Researcher: The target is 8 protein, with this sequence: MTFGEMAGYTKRFHEIMQLDDQQLRSERLGNLMSDMEVRYQIPIFNKADFNQKNPHVFYLYRAVSQARSL

The starting nanobody, numbered sequentially along its chain, is: QVQLQESGGGLVQTGGSLRLSCKASGRTSSILSMAWSRQAPGKQREFVASIFPKLGLTYYSGSVKGRFTVSRDNAKETVYLQMNDLKPEDSAVYYCAADGDSDDYYSGDYYTYWGRGTQVTVSS

Predicted structure:
């Protein structure tokens, strides 16, 4: 993940979290997760190895996932 | 494996301030996110604020933005909610929540650890 990519995904996350509609927010966060999965080849299973090698992707992707509960 | 204890609730007049604390104990090294939620009688629990310390990110619901601030102290085991300009509609039980260690990123509620709550009552 480049610094520009990190900034772009972080900005998109920030904008989604400004929405008041929880259902719309959760849907948009799911779309963001899907886009990151394609971009960074995030594995569906056995993520430990990927997360260790890609800590910035891991932290952001997990934060987006966690925010779906908010 | 993680225990959360809220404190700092009480009775305050409209326009007043309170600071809530959430102390985490147990296996706290796995916590990546903490959140504050609140529930008024007869209403659904609603999101208030969240903090993602490793990313340096905080988020607020529209109803509290500009009035509430979530923060984490240097010990990294306590999260605070500074509540300013309190209104009667802020009256609720406030819950602290922390993420669990889960591999299920789509179907699970990541906030698996919850405190018992602290009552905030704002009088007019």

Modeller: Every structure and effect on binding here is computed, not measured.

Researcher: The first trial makes K54Y and Y59K in the binder's CDR2. Lys54 lies against target Tyr59, while the binder's own Tyr59 covers target Phe13, His14 and Met17 and hydrogen-bonds to His14. Is the pair predicted to strengthen binding?

Modeller: No, predicted binding gets far weaker, and no reliable pose emerges. A charged lysine probably suits that largely nonpolar patch poorly, though either substitution could be responsible.

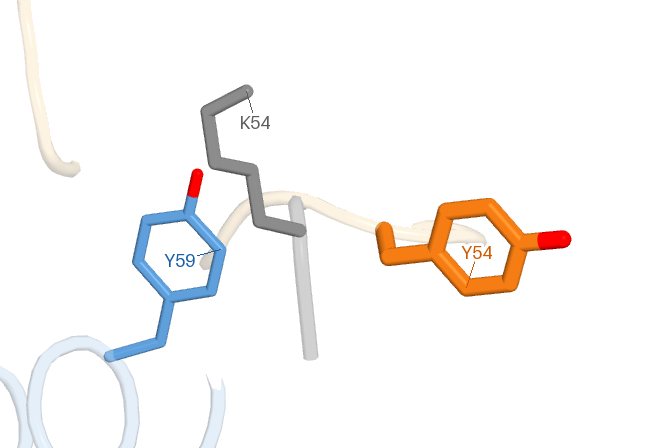
K54Y beside target Tyr59, overlaid on the earlier pose, with the old side chain gray, the new one orange and target residues blue. These views use one predicted model apiece and draw its polar contacts as dashes; the text goes by what most predictions agree on, which may be fewer bonds.

Researcher: Next are S33Q and Y106S. In CDR1, Ser33 grazes target Gln66. In CDR3, Tyr106 contacts target Met33 and Glu37, hydrogen-bonding to Glu37 and, through backbone, Arg68. Would predicted binding be unaffected?

Modeller: No, it would drop sharply, with no dependable pose. Serine lacks tyrosine's ring and reach, and glutamine may crowd position 33.

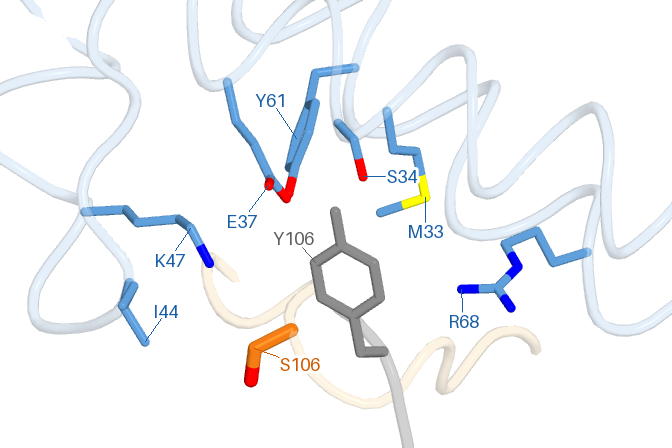
Y106S with target Met33, Glu37 and Arg68.

Researcher: K54I replaces the lysine beside target Tyr59, and Y110F alters a CDR3 ring resting on target Ser65 and Gln66. True or false: this variant is expected to outperform the reference, still our starting design.

Modeller: False, it is expected to underperform badly. Its placement is uncertain, so contacts cannot explain why. Isoleucine is shorter, branched and uncharged, and phenylalanine drops a hydroxyl.

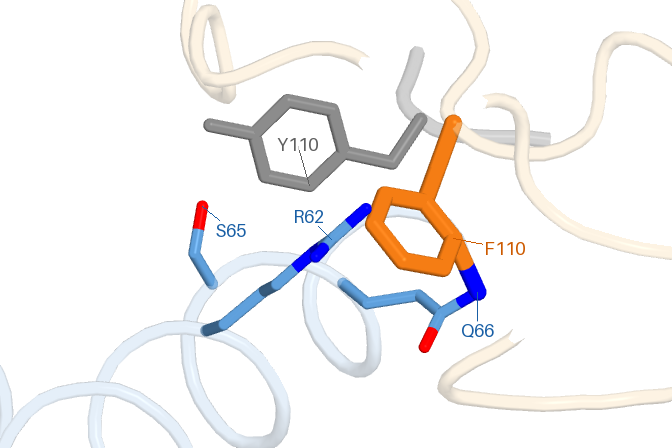
Y110F with target Arg62, Ser65 and Gln66.

Researcher: Consider F52Y, Y59F and Y111F. Phe52 in CDR2 touches target Phe13 and Ala63, binder Tyr59 covers target Phe13, His14 and Met17, and Tyr111 in CDR3 meets target Gln66, Ser69 and Leu70. Do these reduce predicted binding?

Modeller: No, they increase it greatly, and this becomes the reference. Tyr52 keeps target Ala63, Phe59 keeps all three neighbours without the hydrogen bond, and Phe111 keeps Gln66 and Leu70. Binder Ala35 and Phe47 gain target Leu70 and Met17 respectively, although Tyr106 loses its Glu37 bond. Shedding two hydroxyls may let the nonpolar surfaces fit better, but no substitution can be credited alone.

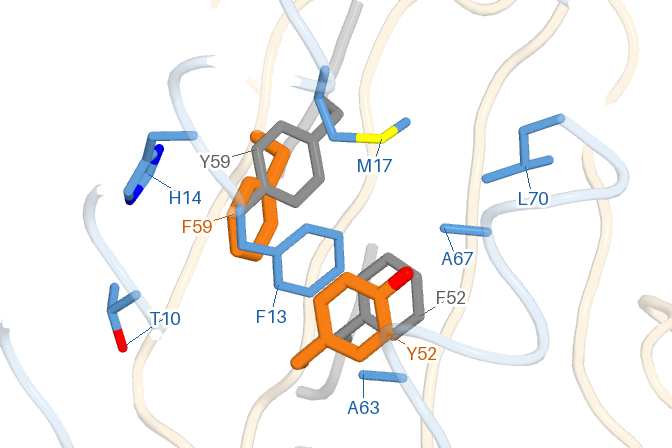
Y59F and F52Y with target Phe13, His14, Met17 and Ala63.

Researcher: Now L55W, F59H and D101N. Leu55 in CDR2 sits against target Tyr59 and Leu60, Phe59 occupies the target's Phe13 patch, and Asp101 in CDR3 brushes target Arg62. Do they strengthen modelled binding?

Modeller: No, it gets much weaker, with no settled pose. Tryptophan may be too bulky at 55, or histidine too polar at 59.

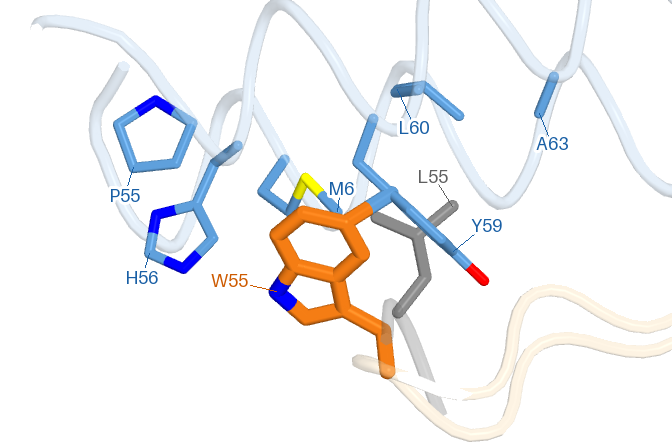
L55W with target Met6, His56, Tyr59 and Leu60.

Researcher: D109N and Y110H are neighbours in CDR3. Asp109 lightly touches target Ser65, Gln66 and Ser69, and Tyr110 now rests on Ser69. Is it true that predicted binding would be unaffected?

Modeller: No, it would rise, making this the reference. His110 keeps Ser69, while Asn109 just reaches target Arg62 and Gln66. The contacts change too little to explain the gain, though a neutral amide may suit this polar surface.

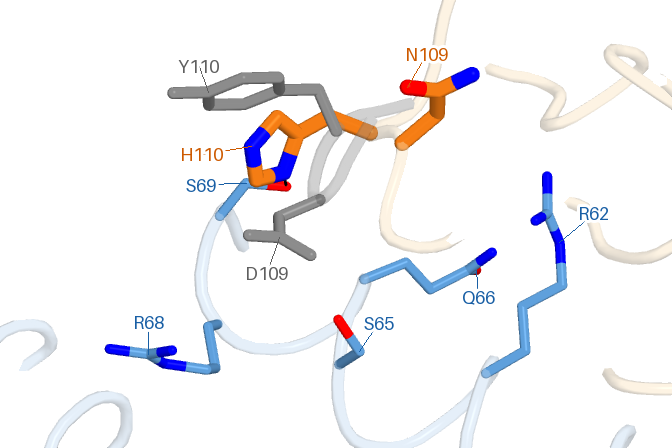
D109N and Y110H with target Arg62, Ser65, Gln66 and Ser69.

Researcher: Take D101N and H110L. Asp101 has a backbone hydrogen bond with target Arg62, and His110 lies against target Ser69. True or false: this would outperform the reference in the predictions.

Modeller: False, the two would roughly tie, so the reference stays. Asn101 hydrogen-bonds to Arg62 and Leu110 still meets Ser69. Apparently neither the charge at 101 nor the ring at 110 is essential.

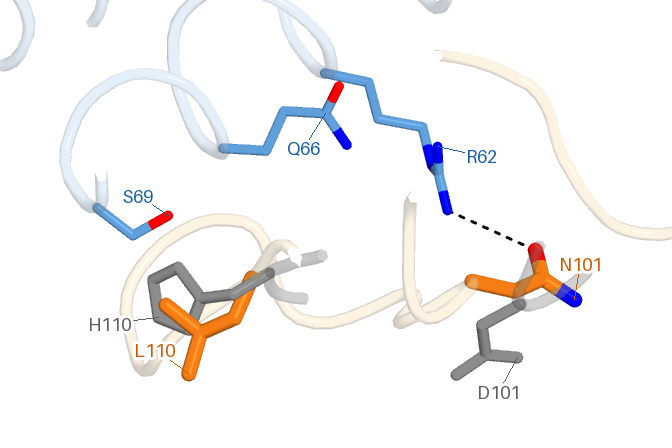
H110L and D101N with target Arg62, Gln66 and Ser69.

Researcher: What about F59R, D99K and S107D? Phe59 covers the target's Phe13 patch. In CDR3, Asp99 forms a salt bridge with target Arg62 and a hydrogen bond with Gln66, while Ser107 has no stable contact. Is binding expected to fall?

Modeller: Yes, steeply, and no credible pose appears. Arginine would bring charge to a nonpolar patch, and Lys99 could repel Arg62.

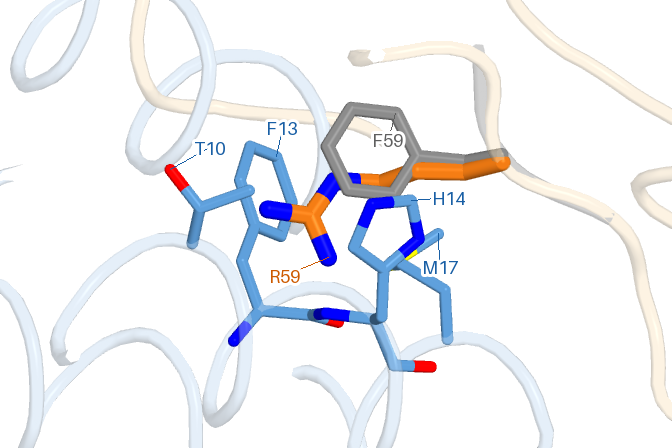
F59R overlaid on the earlier pose, with target Phe13, His14 and Met17.

Researcher: Another trial combines L55K, D104E and S107D. Leu55 contacts target Tyr59 and Leu60, while CDR3's Asp104 and Ser107 touch nothing consistently. Does this strengthen predicted binding?

Modeller: No, it gets far weaker, without a reliable pose. Burying lysine's charge at 55 is a plausible cause, but S107D has now appeared in two such losses and could contribute.

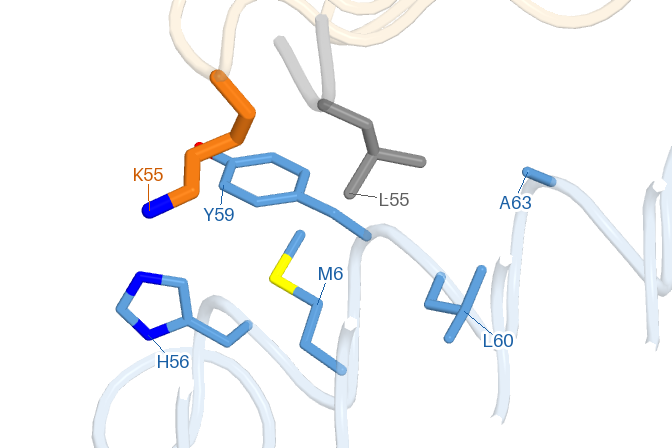
L55K with target Met6, Tyr59 and Leu60.

Researcher: Then come S33R and F59I. Ser33 now hydrogen-bonds to target Gln66, and Phe59 spans target Phe13, His14 and Met17. Would these leave modelled binding unaffected?

Modeller: No, it would drop a long way, and the binder shifts. Arg33 touches Gln66 without the bond, and Ile59 meets Met17 and Leu70, leaving Phe13 and His14. Arginine's bulk or the missing flat ring may drive the move.

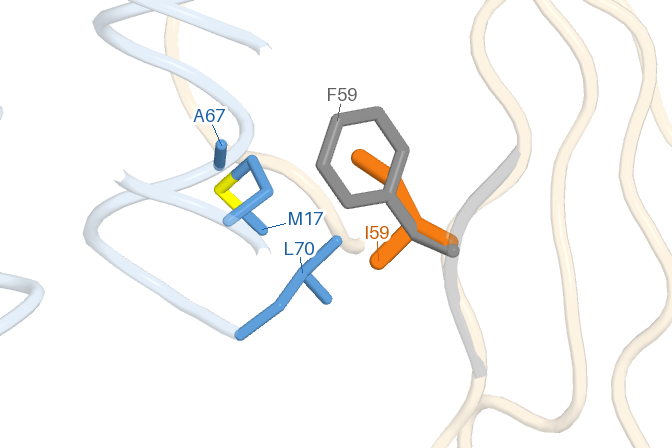
F59I with target Met17, Ala67 and Leu70, the old binder overlaid on the new pose.

Researcher: Y52F and K54Y change the binder residues touching target Ala63 and Tyr59, respectively. True or false: the variant is predicted to beat the reference.

Modeller: False, it falls far short in the prediction. Phe52 touches target Ala63 and Gln66, and Tyr54 retains Tyr59, but the pose moves, separating binder Ala35 from target Leu70 and breaking binder Gly62's backbone bond with target Gln18. K54Y also featured in an earlier loss, making it suspect, although the hydroxyl at 52 may matter too.

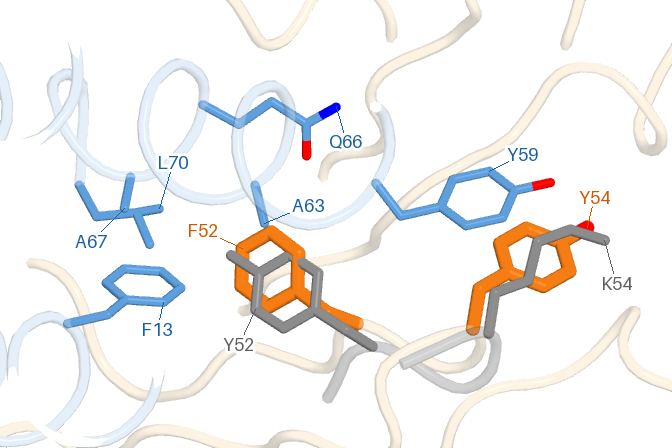
Y52F and K54Y with target Tyr59, Ala63 and Gln66.

Researcher: S33V replaces the serine bonded to target Gln66, and G108E a CDR3 glycine skimming target Ser65. Do they reduce predicted binding?

Modeller: Yes, they reduce it, despite new hydrogen bonds elsewhere. Val33 only brushes Gln66, and Glu108 scarcely reaches target Ser69. Losing serine's hydroxyl or glycine's flexibility could explain it.

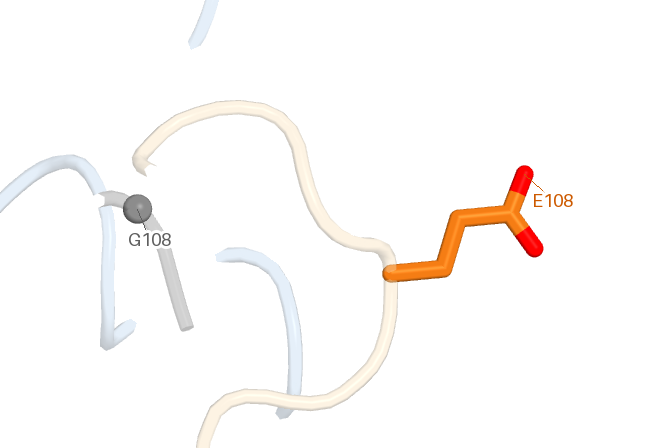
G108E with the old binder overlaid on the new pose and no target residue near enough to draw.

Researcher: Consider L32F, K54R and D99N. Leu32 in CDR1 leans on target Arg62, Lys54 on target Tyr59, and Asp99 bonds with target Arg62 and Gln66. Is stronger binding predicted?

Modeller: No, it stays about the same, and the reference stands. Phe32 touches Arg62 and Gln66, Arg54 adds a hydrogen bond to Tyr59, and Asn99 keeps only slight contact with Gln66. Either the salt bridge matters little or the additions offset its loss.

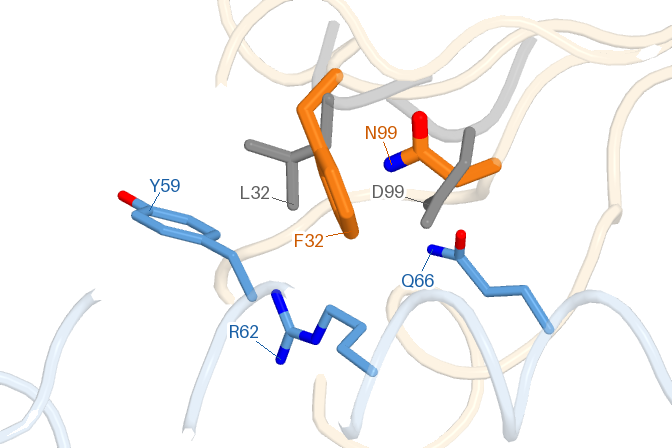
L32F and D99N with target Tyr59, Arg62 and Gln66.

Researcher: Now S29F and D99P. Ser29 in CDR1 has no lasting contact, while Asp99 engages target Arg62 and Gln66. Is it true that predicted binding would be unaffected?

Modeller: No, it would rise, and this becomes the reference. Phe29 has no lasting contact either, and Pro99 rests on Gln66 without the salt bridge or hydrogen bond. Binder Leu55 gains target Met6 and His56, and binder Leu57 trades target Thr10 for Leu60. Proline may stiffen CDR3 helpfully, though Phe29 could act indirectly.

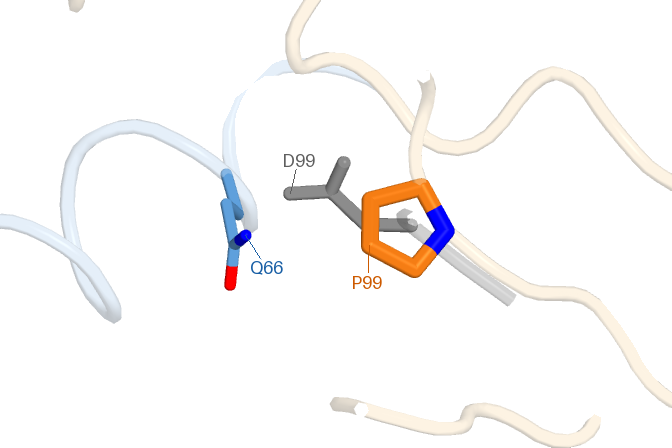
D99P with target Gln66, the old binder overlaid on the new pose.

Researcher: Take Y52G, F59W and D104K. Tyr52 contacts target Phe13 and Ala63, Phe59 covers target Phe13, His14 and Met17, and Asp104 grazes target Lys47. True or false: this is expected to outperform the reference.

Modeller: False, it is expected to do far worse, with no trustworthy pose. Glycine could leave a cavity, tryptophan could overcrowd the patch, and Lys104 could repel Lys47.

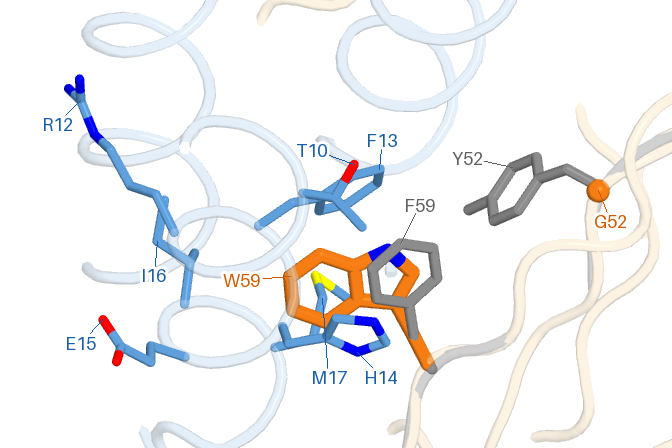
F59W and Y52G overlaid on the earlier pose, with target Phe13, His14 and Met17.

Researcher: Y105G, N109R and F111V all lie in CDR3. Tyr105 contacts target Lys47, Phe58, Tyr61, Arg62 and Ser65, with hydrogen bonds including one to Asn51. Asn109 bonds to target Ser65, and Phe111 lies against target Gln66 and Leu70. Do they reduce predicted binding?

Modeller: Yes, severely. None of the three replacements holds a stable contact, and binder Tyr106 loses target Met33. Removing two rings probably unseats the loop, and Arg109 may add to that.

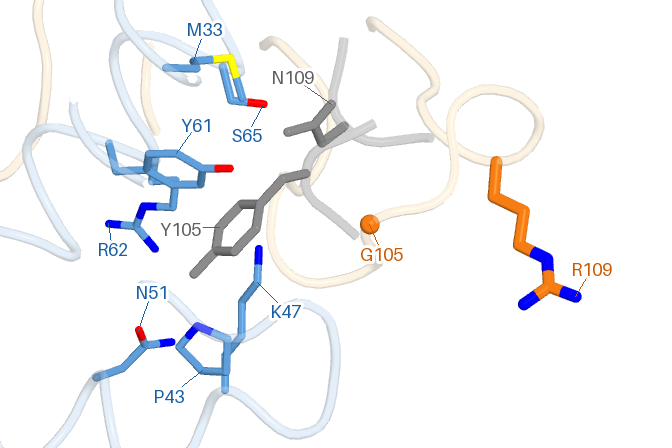
Y105G and N109R with target Lys47, Asn51, Tyr61, Arg62 and Ser65.

Researcher: Which design is best overall?

Modeller: The one carrying S29F, F52Y, Y59F, D99P, D109N, Y110H and Y111F. It has a confidently modelled interface and is predicted to bind far better than the start: QVQLQESGGGLVQTGGSLRLSCKASGRTFSILSMAWSRQAPGKQREFVASIYPKLGLTFYSGSVKGRFTVSRDNAKETVYLQMNDLKPEDSAVYYCAAPGDSDDYYSGNHFTYWGRGTQVTVSS

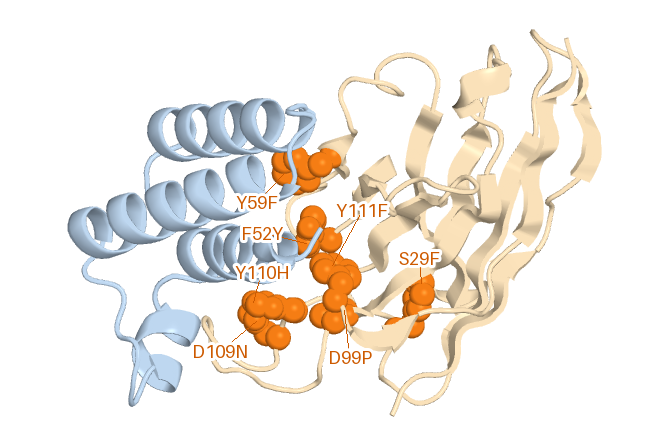
The final complex, with the target pale blue, the binder pale orange and side chains differing from the start as orange spheres.

Researcher: What does this target want from a binder?

Modeller: The predictions favor nonpolar and aromatic side chains against its helices. In CDR2, that means Phe59 on target Phe13, His14 and Met17, Tyr52 by target Ala63, and Leu55 against target Tyr59 and Leu60. In CDR3, they favor rings at 105, 106 and 111, reaching target Tyr61, Met33 and Leu70 respectively. Small polar Ser33 and Asn109 suit target Gln66 and Ser65. Position 110 looks tolerant, and 99 needs no salt bridge.

They argue against charge or extra bulk at 55 and 59, replacing Ser33, tyrosine or isoleucine at 54, and stripping away the aromatic rings. Since substitutions always came in groups, each preference remains an inference.